The starting design is a nanobody modelled against an FAD-binding domain-containing protein from Alternaria sect. Alternaria. All structures and binding effects here come from computer prediction, not measurement.

Target: MDHQNKLRVIIVGSGLAGLTAARILREHHHVTVYERGDQTAATGGQGISISPNAVKILERIGYDREKAGAVPIYGYRSYDKEGNVKKDHEVDLKTRYGADQLTQKRSDFRDELMRLATAPSVELEIKGNPAHIVYDTKVVDLDAEEGRITLGDGTTAEADVVIG

Starting nanobody: QVQLQESGGGLVQPGGSLRLSCAASGRNLKGFSSSWFRQAPGKEREFVAVASPSGDSTFYADSVQGRFTVSRDDAKNTVYLQMNSLKPEDTAVYYCAIGPAWSRGGDFYYWGQGTQVTVSA

This is the structural model for those sequences.
Amino acid sequence: MDHQNKLRVIIVGSGLAGLTAARILREHHHVTVYERGDQTAATGGQGISISPNAVKILERIGYDREKAGAVPIYGYRSYDKEGNVKKDHEVDLKTRYGADQLTQKRSDFRDELMRLATAPSVELEIKGNPAHIVYDTKVVDLDAEEGRITLGDGTTAEADVVIG
Amino acid sequence: QVQLQESGGGLVQPGGSLRLSCAASGRNLKGFSSSWFRQAPGKEREFVAVASPSGDSTFYADSVQGRFTVSRDDAKNTVYLQMNSLKPEDTAVYYCAIGPAWSRGGDFYYWGQGTQVTVSA
Repeated sequence: MDHQNKLRVIIVGSGLAGLTAARILREHHHVTVYERGDQTAATGGQGISISPNAVKILERIGYDREKAGAVPIYGYRSYDKEGNVKKDHEVDLKTRYGADQLTQKRSDFRDELMRLATAPSVELEIKGNPAHIVYDTKVVDLDAEEGRITLGDGTTAEADVVIG
Repeated sequence: QVQLQESGGGLVQPGGSLRLSCAASGRNLKGFSSSWFRQAPGKEREFVAVASPSGDSTFYADSVQGRFTVSRDDAKNTVYLQMNSLKPEDTAVYYCAIGPAWSRGGDFYYWGQGTQVTVSA
């Protein structure tokens, strides 16, 4: 298994989708992520809500809602035209959909995905090796058919799969 | 870009009081719900209080009802949490969050970075 079908995977960018892909692919493949920015790339205070279907997948792969500062959505609240609370309904999304819907700060969500992509496999109780993140590296050309990227210094990197 | 900045946290003895502030920039708080959450070490983040979009209605977690008061000053674009009769179990990082005026609840568009409150002798 490990020597057969183990691919070299390059992911261009360490955004939310890239880090999620890295976490999933690291169990079976060698994953390298190229990120143009440094480790301190900032985001604002924007929130993100994750549907029950996505939470189900994320928690199966080790997403830790406590580390992400996530809050389950417990209910529905409506306001009248004066702004008073009109209704405050509890909703059990976990029973209804098999998982909570979670809300958290977007940068905290990304930090938790980064942990999943790069933490030692023993910590996550998975096989494979951590994804390797290469910061401060511009990708200036991408040849998806040949599995090649060209870096800002003119060097190239090759892989069996490039995700960009 | 919208930012929420909490302040007013600190160390206080049991029975004491603190007033937390959450100043918003980049968007008016008017028209959004304004909420406070808290998170103690090793625990999940939990709801504390919310003010309605108009500021006229408030709702509190059972654990703080009667001790905490949320209010809003639209002119200063700031939401407050007055915390009285503080207990050691109130020790946490407190976060403000704002959400939709008409939503089904629970969604939050923006979060602050948090301010530490420690209640100990």

Numbering is sequential along each chain, with no antibody scheme. Residues are the binder's unless assigned to the target.

The nanobody sits partly on its framework: Phe37 and Arg45 lie against target Val71, while Gln39, Gly42 and Lys43 hydrogen-bond to target Glu66. CDR2 meets target Arg77, Tyr79 and Gly83. Around the end of CDR3, Tyr109 and Trp111 pair their backbones with target Gly47 and Gly45.

## Positions 109 and 110

Q: Do p.Tyr109Gln and p.Tyr110His raise, lower or preserve predicted binding?

A: They lower it sharply. Besides Tyr109's backbone bond, the start has Tyr110 resting on target Gln46. With smaller polar side chains, no reliable placement emerges. Lost aromatic surface may matter, but the swaps cannot be separated.

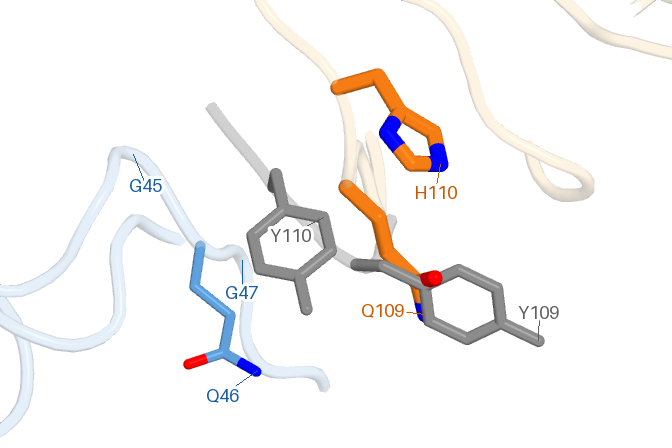
The p.Tyr109Gln and p.Tyr110His swaps near target Gly45, Gln46 and Gly47, with old side chains gray, new ones orange and the target blue. These views use one predicted model apiece and draw its polar contacts as dashes; the text goes by what most predictions agree on, which may be fewer bonds.

## Positions 104 and 109

Q: Would you expect p.Arg104Glu with p.Tyr109Asp to loosen the hold?

A: Yes, the predicted hold loosens greatly. Arg104 grazes target Gly75, Tyr76 and Arg77, and the variant has no dependable pose. Either new acid could be responsible, perhaps Glu104 by reversing a charge.

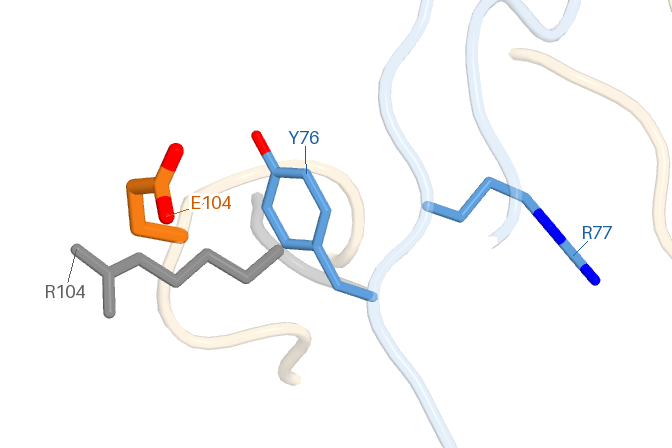
The p.Arg104Glu swap, overlaid on the earlier pose, near target Tyr76 and Arg77.

## Position 54

Q: How does p.Ser54Thr compare with the working design in predicted affinity?

A: It falls short. Ser54 hydrogen-bonds to the backbone of target Glu82 and lies against target Gly83. Threonine keeps the hydroxyl, yet docking becomes uncertain, so its extra methyl may crowd this loop.

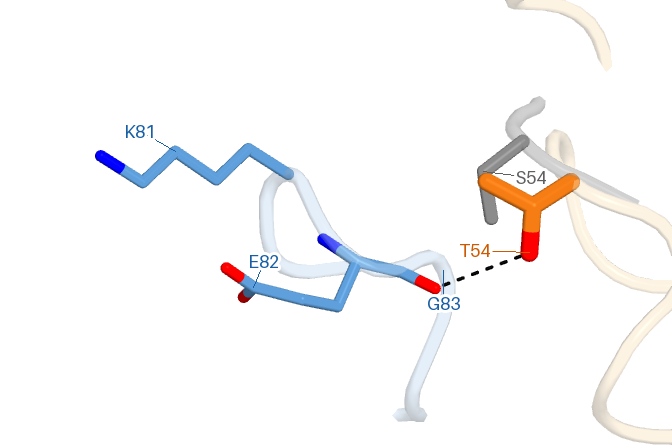
The p.Ser54Thr swap near target Lys81, Glu82 and Gly83.

## Positions 106 and 110

Q: Would you keep or drop p.Gly106Leu with p.Tyr110Ala?

A: Drop it; predicted binding suffers badly. Gly106 skims target Ile73, Gly75 and Thr103, and Tyr110 covers target Gln46. The complex is now unresolved. Leucine may lack room, or alanine may give up useful surface.

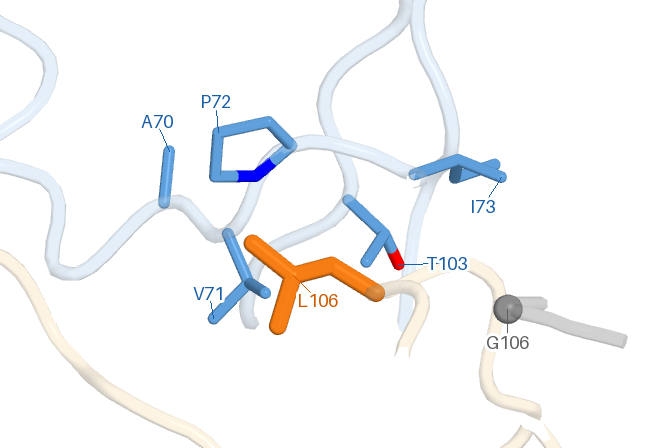
The p.Gly106Leu swap, overlaid on the earlier pose, near target Ala70 to Ile73 and Thr103.

## Position 102

Q: What does p.Trp102Asp do to predicted affinity?

A: It raises it, and this becomes the working design. Neither residue touches the target consistently, so contacts offer no explanation. Aspartate may favor a different CDR3 shape.

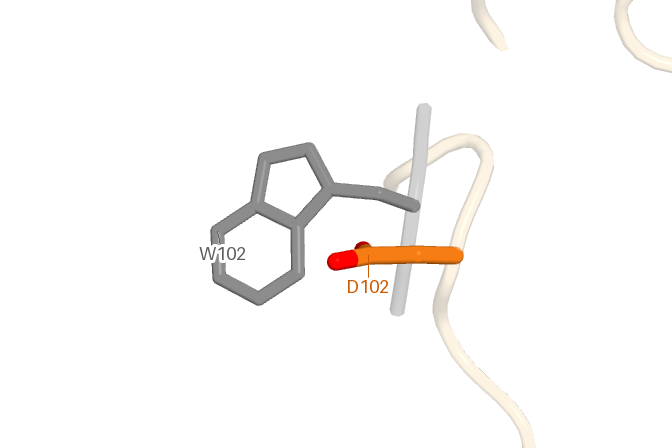
The p.Trp102Asp swap, with no target residue close enough to draw.

## Position 104

Q: Imagine changing only p.Arg104Gln. How would affinity compare?

A: It is predicted to be much lower. Arg104 now brushes target Tyr74 to Tyr76 and Lys87 to His89, whereas glutamine yields no trustworthy pose. With target Asp88 nearby, positive charge plausibly helps.

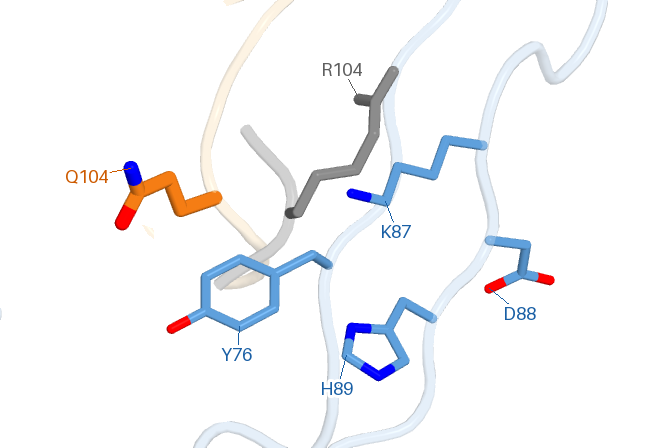
The p.Arg104Gln swap near target Tyr76, Lys87, Asp88 and His89.

## Positions 104 and 108

Q: Do p.Arg104Lys and p.Phe108Tyr raise, lower or preserve predicted binding?

A: They lower it steeply, and the binder finds no settled position. Lysine keeps the charge near target Asp88, while tyrosine adds a hydroxyl to a ring that just reaches target Gly47 and Thr103. This variant alone cannot apportion blame.

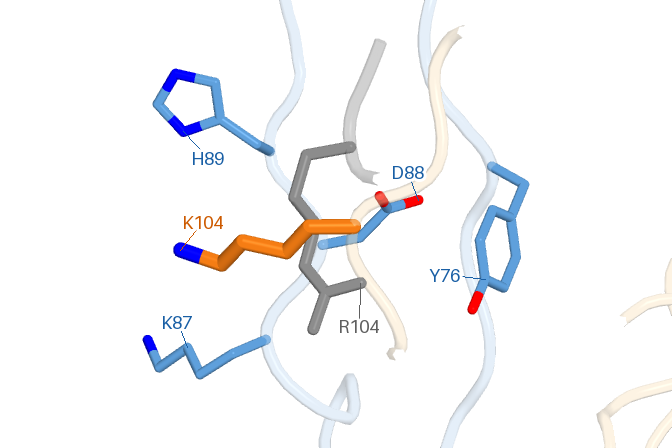
The p.Arg104Lys swap, overlaid on the earlier pose, near target Tyr76, Lys87, Asp88 and His89.

## Position 59

Q: Would you expect p.Phe59Tyr to loosen the hold?

A: Yes, considerably, in the prediction. Phe59 lightly touches target Arg77 and Tyr79; with tyrosine, no convincing complex forms. The hydroxyl may be poorly accommodated, though such faint contacts hardly explain the loss.

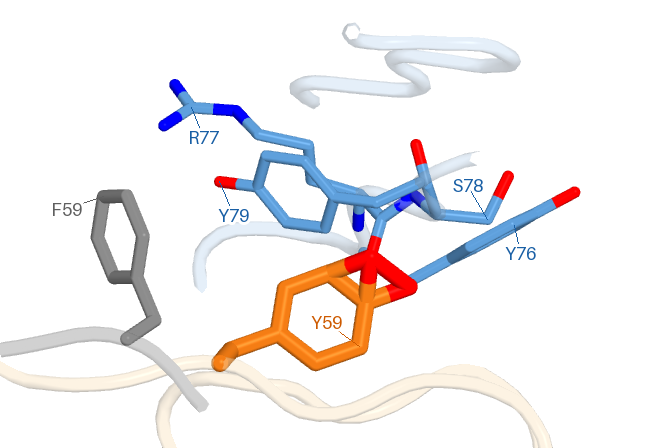
The p.Phe59Tyr swap near target Tyr76 to Tyr79.

## Position 33

Q: How does p.Ser33Tyr compare with the working design in predicted affinity?

A: It falls short. Ser33, in CDR1, has no lasting contact, while tyrosine settles against target Tyr79. An added contact need not improve a design; the bulk may disturb neighboring loops.

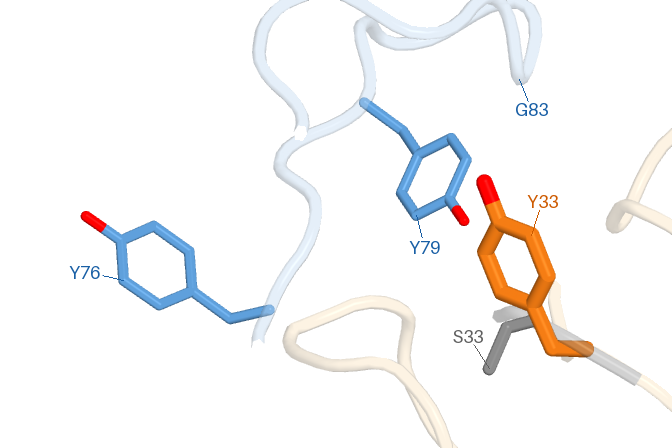
The p.Ser33Tyr swap near target Tyr76, Tyr79 and Gly83.

## Positions 104 and 108 again

Q: Would you keep or drop p.Arg104Lys with p.Phe108Val?

A: Keep it as the working design; predicted binding improves. Where arginine only grazed, Lys104 lies along target Gly75 to Arg77 and forms a salt bridge with target Asp88. Val108 touches as lightly as phenylalanine, and Asp107 gains target Ile73.

This differs from the earlier lysine variant only at 108, so valine clearly beats tyrosine there, perhaps by letting the loop settle. Lysine's own contribution remains unknown.

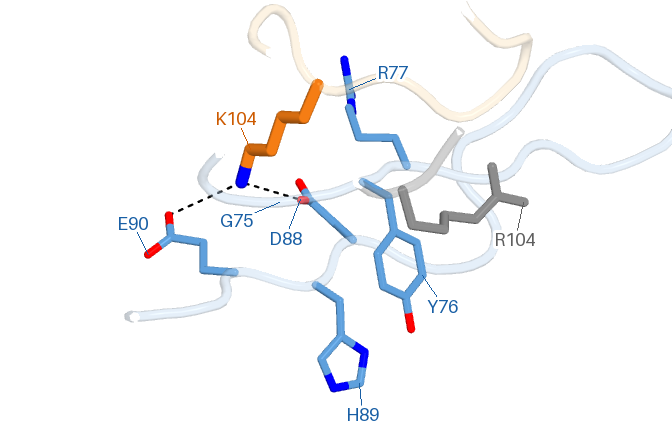
The p.Arg104Lys swap, with the old binder overlaid on the new pose, near target Gly75 to Arg77 and Asp88 to Glu90.

## Positions 57 and 107

Q: What do p.Ser57Gly and p.Asp107Thr do to predicted affinity?

A: Nothing meaningful, so the working design stays. Position 57 leaves target Tyr79, and 107 eases off target Ile73. Meanwhile Phe59 gains target Tyr79 and Val85, and Val108 gains target Thr103, possibly compensating.

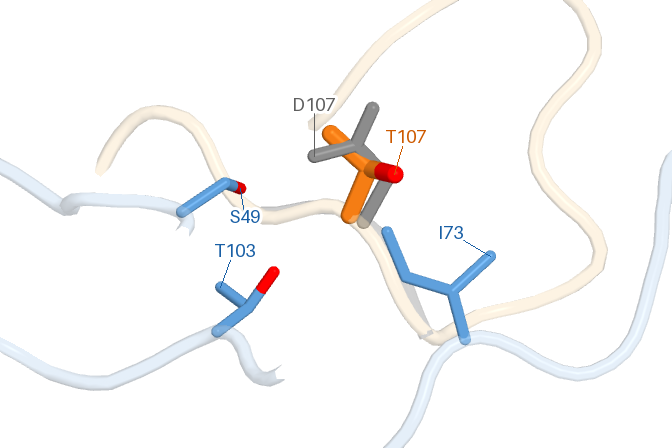
The p.Asp107Thr swap near target Ser49, Ile73 and Thr103.

## Position 109

Q: Imagine changing only p.Tyr109Leu. How would affinity compare?

A: Predicted affinity is comparable, and tyrosine stays. Leucine retains the backbone bond to target Gly47, which needs no ring. Asp102's backbone bond to target Arg77 disappears, as do Lys104's contacts with target Gly75 and Asp88, so even the salt bridge seems dispensable here.

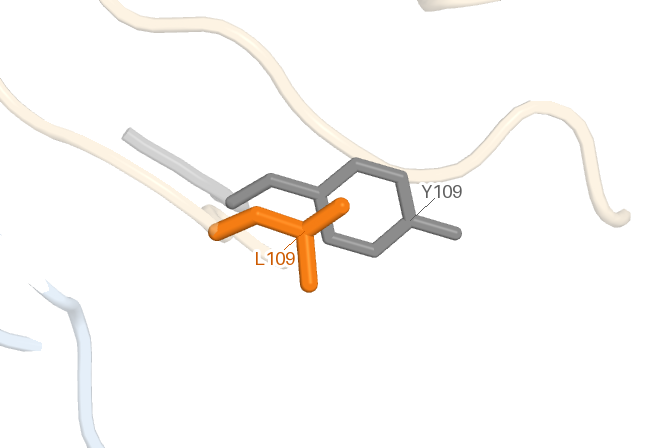
The p.Tyr109Leu swap, with no target residue close enough to draw.

## Positions 56 and 105

Q: Do p.Asp56Gly and p.Gly105Asp raise, lower or preserve predicted binding?

A: They lower it. Position 56 still skims target Glu82 and Gly83, and Ser54 and Ser57 gain hydrogen bonds to the latter. Position 105, however, loses its light touch on target Tyr74. An acid may suit this spot poorly, but the swaps are entangled.

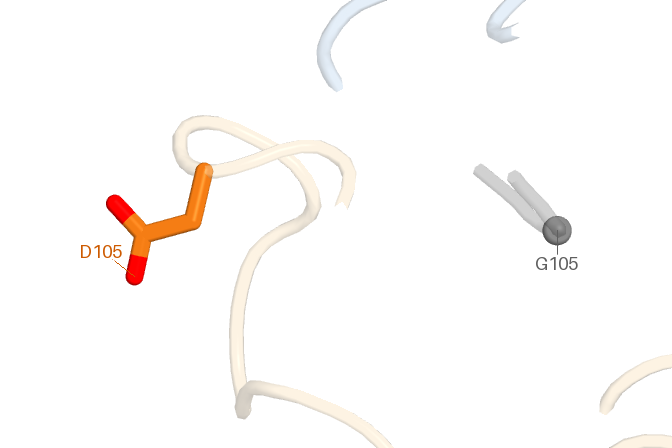
The p.Gly105Asp swap, with the old binder overlaid on the new pose and no target residue close enough to draw.

## Positions 57 and 101

Q: Would you expect p.Ser57Arg with p.Ala101Phe to loosen the hold?

A: Yes, it is predicted to loosen. Arg57 trades serine's packing on target Tyr79 for glancing contacts with target Gly83 to Val85. Phe101, despite its size, only brushes target Arg77. Asp102 and Gly112 lose backbone bonds to target Arg77 and Lys105 respectively, suggesting a displaced CDR3.

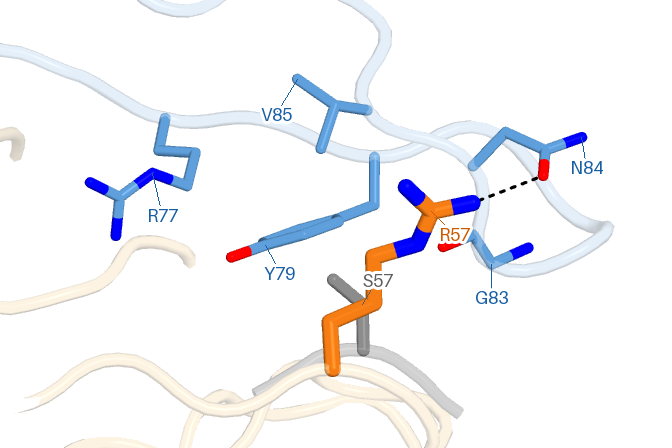
The p.Ser57Arg swap near target Arg77, Tyr79 and Gly83 to Val85.

## Positions 57 and 105

Q: How does p.Ser57Lys with p.Gly105Arg compare with the working design in predicted affinity?

A: It outperforms it and takes its place. Lys57 leaves target Tyr79 to pack against and hydrogen-bond with target Asn84. Arg105 lies along target Tyr74 to Arg77, bonds backbone to backbone with target Tyr74 and Gly75, and forms salt bridges with target Asp88 and Glu90. Those acids plausibly offset the like charge of nearby target Arg77.

Ser103 takes over Asp102's backbone bond to target Arg77, and Lys104 exchanges target Gly75 and Asp88 for target Ile73. Arg105 looks influential, but neither swap is tested alone.

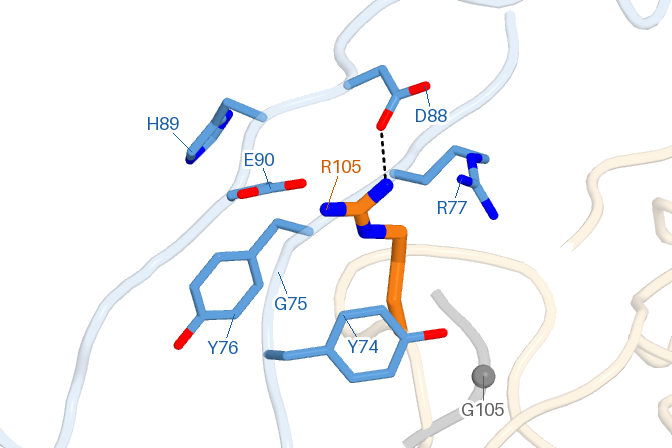
The p.Gly105Arg swap near target Tyr74 to Arg77 and Asp88 to Glu90.

## Positions 54 and 102

Q: Would you keep or drop p.Ser54Thr with p.Asp102Trp?

A: Drop it; predicted binding suffers heavily. Ser54 grazes target Gly83 and Asp102 now rests on target Ser78, but the variant cannot be placed reliably. Threonine and tryptophan each fared worse in earlier single comparisons, so both may contribute.

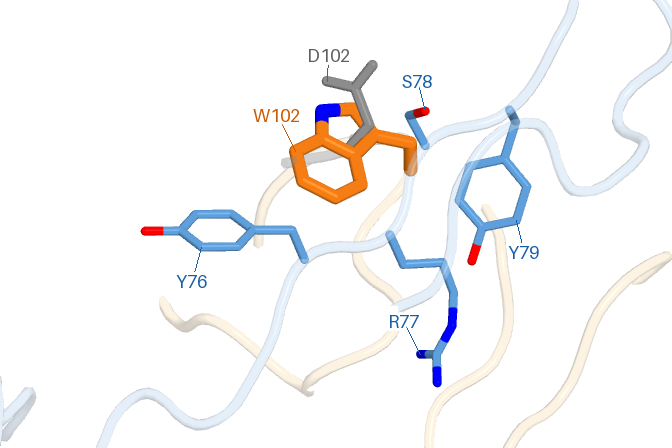
The p.Asp102Trp swap, overlaid on the earlier pose, near target Tyr76 to Tyr79.

## What this target wants

The best design carries p.Ser57Lys, p.Trp102Asp, p.Arg104Lys, p.Gly105Arg and p.Phe108Val. It is confidently modelled and predicted to bind far better than the start.

Final nanobody: QVQLQESGGGLVQPGGSLRLSCAASGRNLKGFSSSWFRQAPGKEREFVAVASPSGDKTFYADSVQGRFTVSRDDAKNTVYLQMNSLKPEDTAVYYCAIGPADSKRGDVYYWGQGTQVTVSA

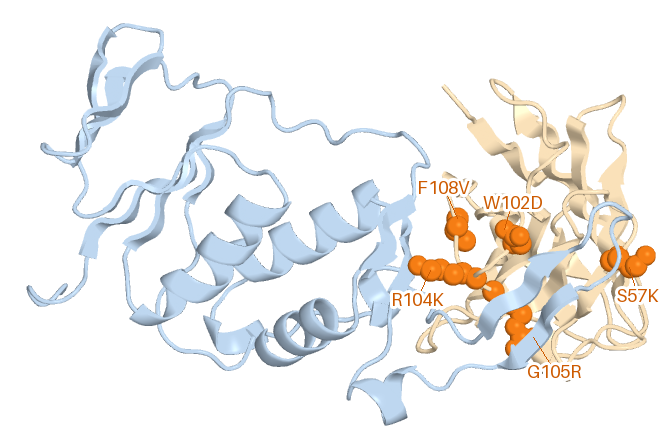
The whole final complex, with the target pale blue, the binder pale orange and changed side chains as orange spheres.

The predictions favor a CDR3 that pairs its backbone with target Tyr74, Gly75 and Arg77 and presents positive charge toward target Asp88 and Glu90. The best arrangement has Asp102, Lys104, Arg105 and the compact Val108. Position 109 bonds through its backbone and accepts tyrosine or leucine. In CDR2, the predictions favor small Ser54 and hydroxyl-free Phe59, with Lys57 reaching target Asn84 in the best combination. The framework contacts around target Glu66 and Val71, and Trp111's bond to target Gly45, persist but go untested.

The predictions argue against tyrosine at 33, 59 or 108, threonine at 54, tryptophan at 102 and glutamine at 104. Acids at 104, 105 or 109, bulk at 101 or 106, and replacing Tyr110 also look unfavorable, though that evidence comes only from paired swaps.